User: The target is a stress-response A/B barrel domain-containing protein from Myxococcia.

Target sequence: MIERIVLFKLKEEHCNDAARAEFAERTRNDLGALKGVRSVSVGVPADEASEASWDISIVVRFDSMDDVRRYISDPEHRAYVDGYAAPRIEVRKAWNFEV

Starting antibody Fv, numbered sequentially along each chain: VH: QVQLQQSGAELVRPGTSVKVSCKASGYTIKYSYTEWIKQRPGQGLEWIGVIYLDSGLTNYNEKFRVKATLTADKSSSTAYMQLSSLTSDDSAVYFCARAPRYYWGQGTLVTVSA VL: DIVMTQAAPSVPVTPGESVSISCRSSKSVVDDDGFSDLFWFLQRPGQSPQVLIYRATERASGVPDRFSGSGSGTAFTLRISRVEAEDVGVYYCMQGLEFPHTFGSGTRLEIK

Predicted starting complex, target first:
């Protein structure tokens, strides 16, 4: 099983509770529907210290790294990343872990 | 079934402006965005900028930041590019391309002539 | 800006033979997921460009399997096997990693 963790720092104009909540909801819906995704969890900061660090957390689970590669290349995933996320984020970090 | 239809050729005078349209049909990818590309006769491709149709957000090649203005009408799936203060160097074919799958329009010839 | 270099402005080929077209970037075009954000386009005479290859190696829908992309990081190759008359045109590479997106200068495929 693979756990993929993604963190976003949003652009300053989106660093507010309403924008984070909207971003998180769209992310859950768009990514949760994609082929090969076993589960998706999307978080917003739980306290002020966390707000200073990252705005969005994403945890996606897959059966294998082959599923991760297909997901990354999926046109619907690319549409989300390039068309929705990219214009709204300042920094993106991502990792794949065996679990 | 995806088609990008651009507006027709333009013959214009120096110092004027022109607005090119690019309408997509049959495109089903959520959060689509449109890129604009310039090609002078017998020359290569230059990226002008991008517009995200859903949000209206833009990013420009600095070379074109003053020359080009990108706008969009989400409801009609149409992107627009306005070129201002035209000179002979602006004479080219201008393409739109709808990403992430890169469907290209047929191109719009702009000729700037005294 | 990332500079894309196609060293050969043209490549002559005999129909039925294979040809390779090279592209280099001034810095790595590898994204955070480890994929090279490199595209190949073909512009046939009098036509708009059409996409051939996504992400250095992934053939676009409807593109014949005689087209293949390879390479990673900063050096990329488009291979065309069994070249046909319809393959004549200019081939461009483009990086999509950073704005502004940038194209190579193009390589013209010419039938001998």
């Amino acid at each position: 099983m693979i756990e993929r963790i993604v963190l976003f720092k949003l652009k300053e104009e989106h660093c507010n509770d309403a924008a984070r909540a909207e971003f998180a909801e769209r992310t859950r819906n768009d990514l949760g529907a994609l082929k090969g995704v076993r589960s998706v969890s999307v978080g917003v900061p739980a306290d002020e210290a966390s707000e200073a660090s990252w705005d969005i957390s994403i945890v996606v689970r897959f059966d294998s790294m082959d599923d991760v590669r297909r997901y990354i290349s999926d046109p619907e995933h690319r549409a989300y990343v390039d068309g929705y996320a990219a214009p709204r984020i300042e920094v993106r970090k991502a990792w794949n872990f065996e679990v | 079934q995806v088609q990008l239809q651009q507006s027709g050729a333009e013959l214009v005078r120096p110092g004027t402006s022109v607005k090119v349209s690019c309408k997509a049909s049959g495109y089903t990818i959520k959060y689509s965005y449109t890129e604009w590309i310039k090609q002078r006769p017998g020359q290569g491709l230059e990226w002008i900028g991008v517009i995200y149709l859903d949000s209206g957000l833009t990013n420009y090649n600095e070379k074109f930041r003053v020359k080009a203005t990108l706008t969009a009408d989400k409801s009609s799936s149409t992107a627009y590019m306005q070129l201002s203060s035209l000179t002979s160097d602006d004479s080219a074919v201008y393409f739109c391309a709808r990403a992430p799958r890169y469907y290209w329009g047929q191109g719009t010839l702009v000729t700037v002539s005294a | 800006d990332i500079v894309m270099t196609q060293a050969a402005p043209s490549v002559p080929v005999t129909p039925g033979e294979s040809v390779s077209i090279s592209c280099r970037s001034s810095k790595s075009v590898v994204d955070d997921d480890g994929f090279s954000d490199l595209f190949w386009f073909l512009q046939r005479p009098g036509q708009s460009p059409q996409v051939l290859i996504y992400r250095a190696t992934e053939r676009a829908s409807g593109v014949p399997d005689r087209f293949s992309g390879s390479g990673s990081g900063t050096a990329f190759t488009l291979r065309i096997s069994r070249v046909e008359a319809e393959d004549v045109g200019v081939y461009y590479c483009m990086q999509g990693l950073e704005f502004p997106h940038t194209f190579g200068s193009g390589t013209r495929l010419e039938i001998k």

Advisor: All structures and binding outcomes here are computed predictions, not measurements.

User: Is heavy-chain Y31R+P100G a predicted upgrade? Y31 hydrogen-bonds to target R26 and D30 and nestles against A79, Y80, G83 and Y84; P100 touches target R78 and A79.

Advisor: No, it's a predicted downgrade, with no reliable pose. Arginine may fit the ring's niche poorly, and glycine may loosen CDR-H3. The starting design remains the baseline.

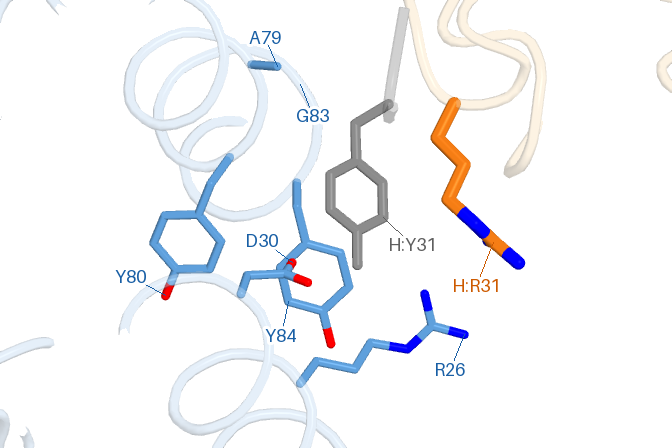
Heavy-chain Y31R overlaid on the baseline pose near target R26, D30 and Y80, with the old side chain gray, the new orange and the target blue. Dashes in these pictures mark polar contacts in a single prediction; the discussion ignores those that don't recur across predictions.

User: I only have budget for improvements. Does heavy-chain K30V+P100R qualify? K30 forms a salt bridge with target D30; P100 meets target R78 and A79.

Advisor: It doesn't; predicted binding drops, and placement is uncertain. Valine cannot form that bridge, and target R78 may repel the arginine.

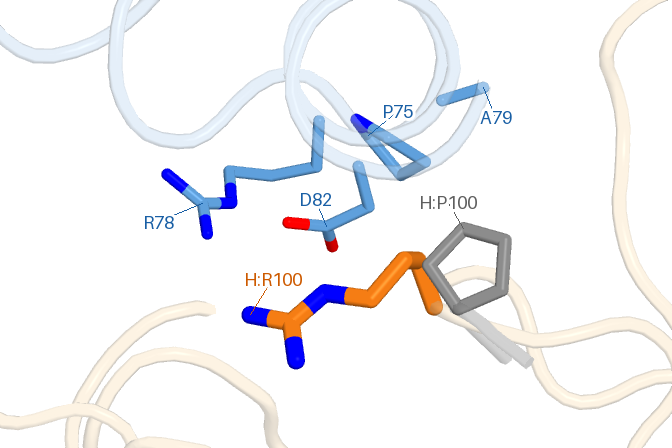
Heavy-chain P100R near target R78, A79 and D82.

User: Does heavy-chain Y33F+Y52L help or harm? Y33 rests on target D82 and G83, Y52 on target G83 and P87.

Advisor: It's predicted to harm, leaving no dependable pose. Leucine may cover that glycine and proline less well than a flat ring, but this candidate can't separate the swaps.

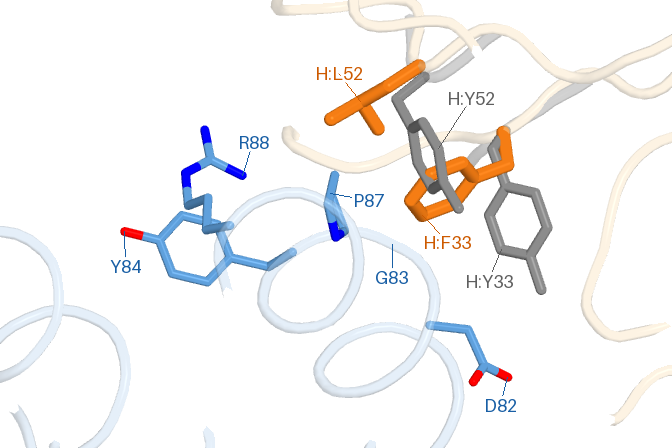
Heavy-chain Y33F+Y52L overlaid on the baseline pose near target D82, G83 and P87.

User: Does heavy-chain Y52S plus light-chain E58S strengthen, weaken or preserve binding? Y52 covers target G83 and P87, while E58 grazes target S73.

Advisor: Weakens, by this estimate, with no clear docking position. Losing the ring is again a plausible cause, though E58S may contribute.

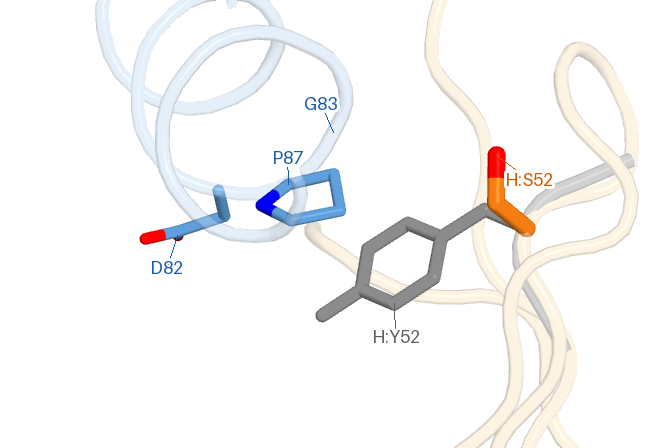
Heavy-chain Y52S overlaid on the baseline pose near target G83 and P87.

User: Say we make light-chain D32S+F35R, in CDR-L1. D32 pairs with target R92, and F35 lies against target R69 and I72. Gain, loss or no real change?

Advisor: A predicted loss, without a trustworthy pose. Removing an acid and adding a base probably suits this arginine-rich patch badly.

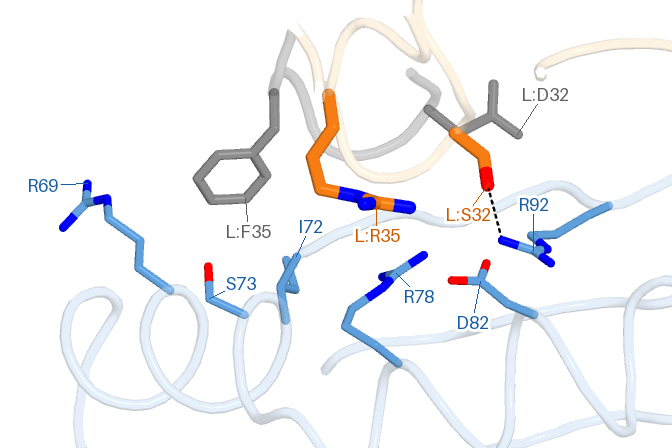
Light-chain D32S+F35R near target R69, I72 and R92.

User: Does heavy-chain I29L plus light-chain D37R give better affinity? I29 touches target A79; D37 has no consistent partner.

Advisor: Yes, better predicted affinity, making this the baseline. L29 reaches target P75 as well as A79, and R37 bridges to target D82 despite the nearby positive R78. Heavy-chain D54 gains a bridge to target R26 and light-chain D33 one to R78, while light-chain F35 leaves R69. Better charge pairing may explain the gain, though neither swap is isolated.

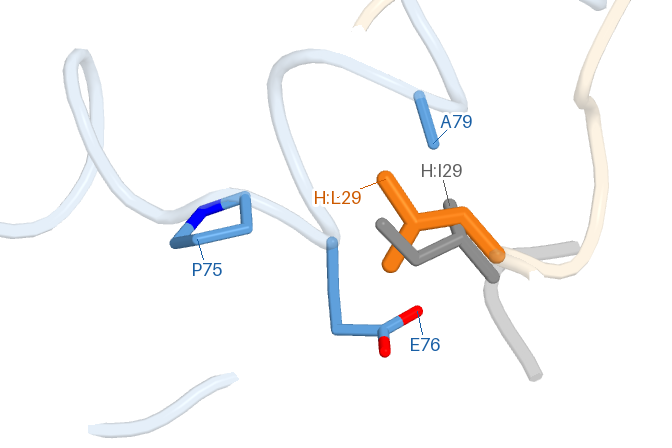
Heavy-chain I29L near target P75 and A79.

User: Is heavy-chain Y33F+R101P an upgrade? Y33 sits on target D82 and G83; R101, in CDR-H3, touches target P75.

Advisor: Yes, a predicted upgrade, and both swaps carry forward. F33 keeps the same contacts, so the hydroxyl looks dispensable. P101 has no lasting contact, but may stiffen the loop or remove unwelcome charge near target R78.

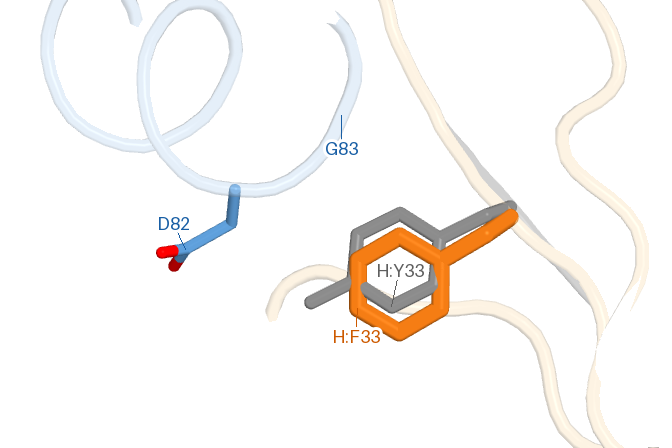
Heavy-chain Y33F near target D82 and G83.

User: Does heavy-chain D54G merit a place in my budget? In this baseline, D54 in CDR-H2 pairs with target R88.

Advisor: It doesn't; predicted binding falls sharply, and the pose becomes uncertain. Glycine removes the acid facing the target's arginines and may also slacken the loop.

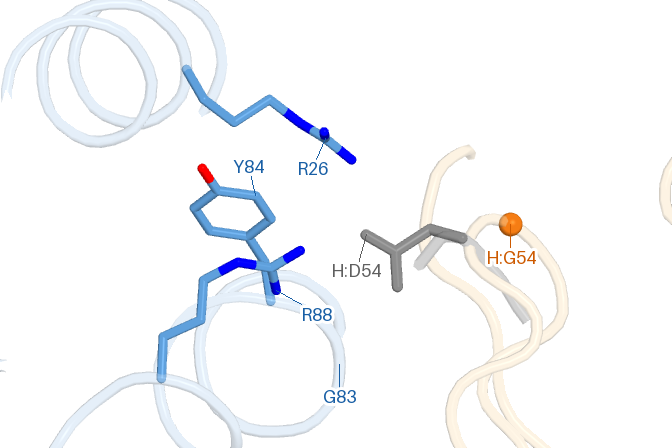
Heavy-chain D54G near target R26 and R88.

User: Tell me plainly whether heavy-chain L57I plus light-chain F99P helps or harms. L57 contacts target P87; F99, in CDR-L3, has no regular partner.

Advisor: It's predicted to help and becomes the baseline. I57 touches both target P87 and R88, perhaps because its branching fits better. P99 also lacks a steady contact, so any contribution is probably indirect.

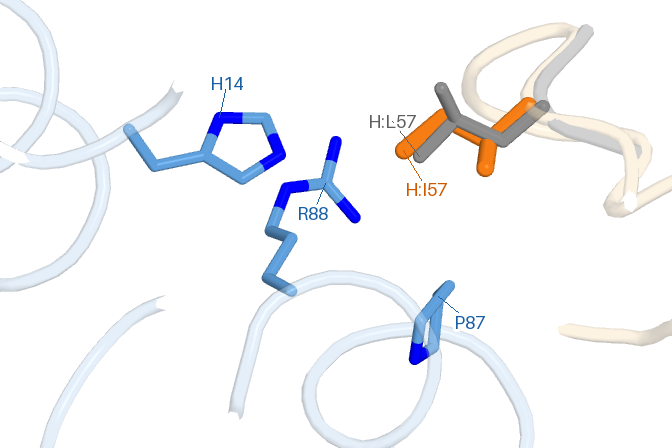
Heavy-chain L57I near target P87 and R88.

User: What's your best estimate for heavy-chain S55Q? S55 just brushes target R88.

Advisor: It greatly weakens binding, by this estimate, and no convincing pose emerges. That faint contact explains little; glutamine may crowd the turn beside heavy-chain D54.

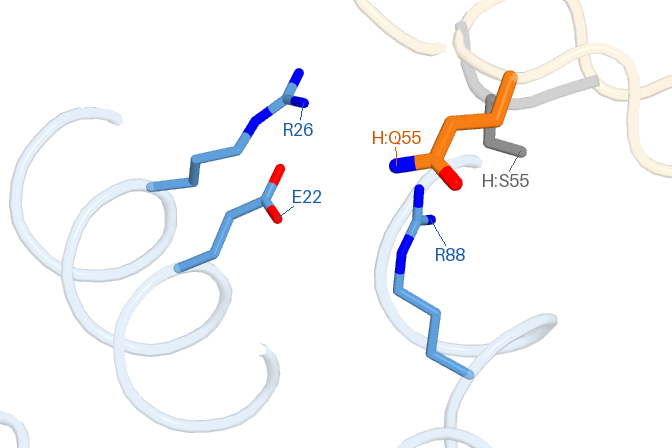
Heavy-chain S55Q near target R26 and R88.

User: Suppose we engineer light-chain D32R. D32 leans on target R92 and forms a salt bridge with it. Gain, loss or neither?

Advisor: A large predicted loss, with placement unresolved. The swap likely turns attraction into repulsion, consistent with the earlier candidate containing D32S.

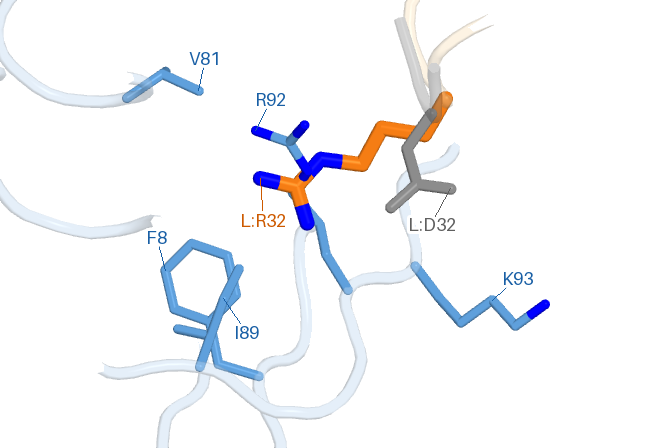
Light-chain D32R overlaid on the baseline pose near target R92 and K93.

User: Does heavy-chain L29S beat the baseline's affinity? L29 rests against target P75 and A79.

Advisor: No, predicted affinity is about equal, so L29 stays. S29 only skims target A79. Elsewhere in the heavy chain, Y31 loses packing with target R26 and P100 with A79, while F33 picks up G83. Bulk at position 29 seems to matter little.

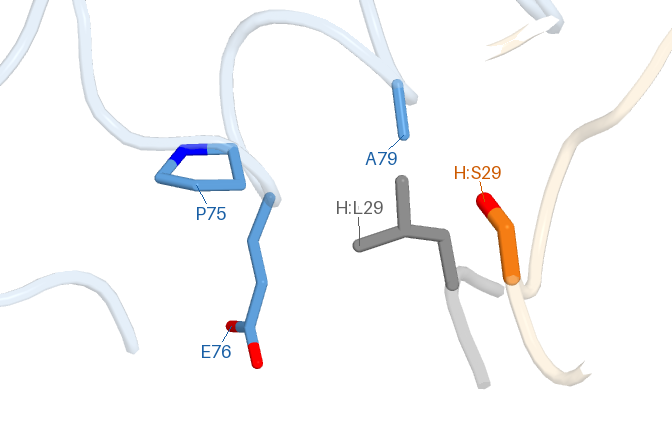
Heavy-chain L29S near target P75 and A79.

User: Is heavy-chain I57F plus light-chain R37N an upgrade? I57 meets target P87 and R88; R37 bridges to target D82, close to R78.

Advisor: No, it's a steep predicted downgrade, lacking a credible pose. Phenylalanine may be too bulky, and asparagine gives up the salt bridge; either could be responsible.

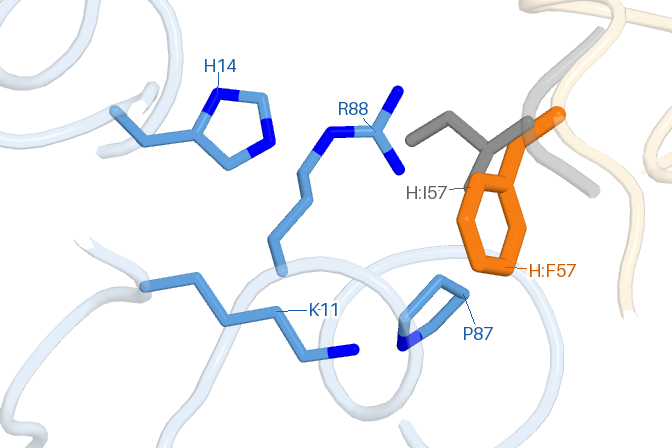
Heavy-chain I57F near target H14, P87 and R88.

User: Would heavy-chain K30M qualify for my budget? K30 pairs with target D30.

Advisor: It wouldn't; predicted binding goes far down. M30 merely grazes target D30 and E76, and heavy-chain P100 leaves target A79. Light-chain D33 loses its bridges to target R4 and R92, though light-chain D31 gains one to R92. Methionine has similar length but no charge, suggesting that lysine's charge anchors the pose.

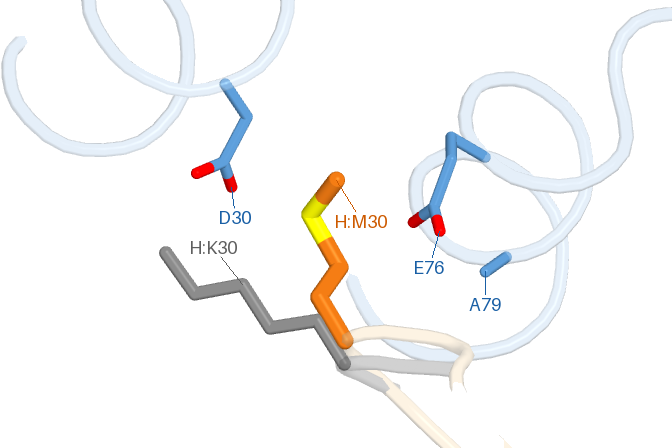
Heavy-chain K30M near target D30 and E76.

User: Does heavy-chain Y31R+Y52H help or harm? Y31 hydrogen-bonds to target R26 and D30 amid A79, Y80, G83 and Y84; Y52 covers target G83 and P87.

Advisor: It's predicted to harm badly, with no settled pose. Target R26 may repel arginine, and histidine offers a smaller, more polar ring. Neither change is isolated.

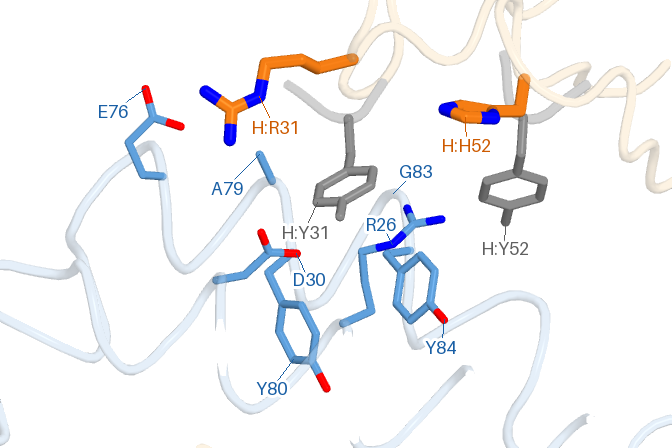
Heavy-chain Y31R+Y52H overlaid on the baseline pose near target R26, D30 and Y84.

User: Would you estimate that heavy-chain S32P strengthens, weakens or preserves binding? S32, in CDR-H1, only lightly touches target G83.

Advisor: Strengthens, by this estimate, so it's kept. P32 makes no persistent contact. Heavy-chain F33 gains packing on target G83, while heavy-chain L29, Y31 and P100 all lose A79. These contacts don't explain the gain; proline may hold the loop in a favorable shape.

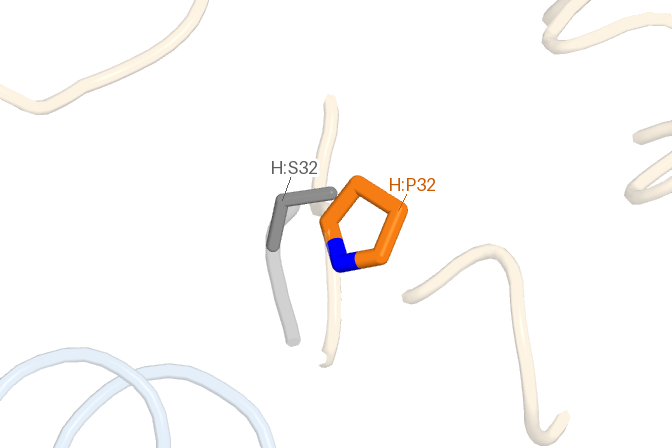
Heavy-chain S32P, with no target residue close enough to be drawn.

User: Which design is best overall?

Advisor: That one, with heavy-chain I29L+S32P+Y33F+L57I+R101P and light-chain D37R+F99P. It is predicted to bind far better than the start, through a confidently modelled interface.

Final sequences: VH: QVQLQQSGAELVRPGTSVKVSCKASGYTLKYPFTEWIKQRPGQGLEWIGVIYLDSGITNYNEKFRVKATLTADKSSSTAYMQLSSLTSDDSAVYFCARAPPYYWGQGTLVTVSA VL: DIVMTQAAPSVPVTPGESVSISCRSSKSVVDDDGFSRLFWFLQRPGQSPQVLIYRATERASGVPDRFSGSGSGTAFTLRISRVEAEDVGVYYCMQGLEPPHTFGSGTRLEIK

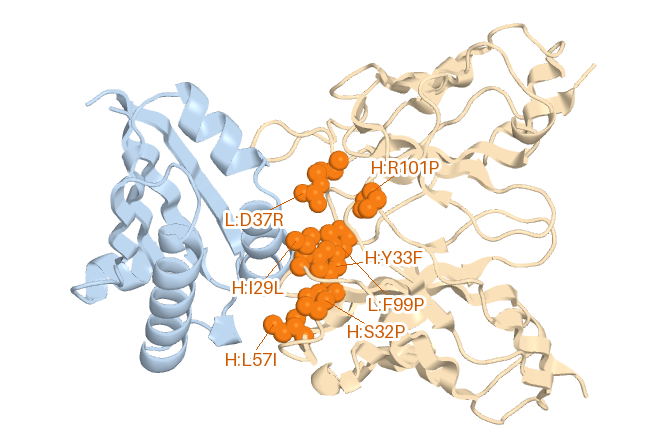
The whole final complex, target pale blue and binder pale orange, with side chains that differ from the start as orange spheres.

User: What does this target want from a binder?

Advisor: The predictions favor matched charges around a patch of aromatic packing. Single swaps argue for a positive side chain at heavy-chain 30, facing target D30, and for acids at heavy-chain 54, near target R26 and R88, and light-chain 32, facing target R92. In the final model, light-chain D31 also pairs with target R78, D33 with R4, R78 and R92, and R37 with D82.

On evidence from combined swaps, the predictions favor heavy-chain Y31, Y52 and a ring at 33 over the target helix around G83, a branched aliphatic residue at heavy-chain 57 beside target P87, and light-chain F35 against target I72. Proline is favored at heavy-chain 32, and possibly at heavy-chain 101 and light-chain 99. Heavy-chain 29 tolerates a small side chain.

They argue against neutralizing heavy-chain K30, removing or reversing the key acids, replacing heavy-chain Y31 or Y52, and enlarging heavy-chain S55 to glutamine.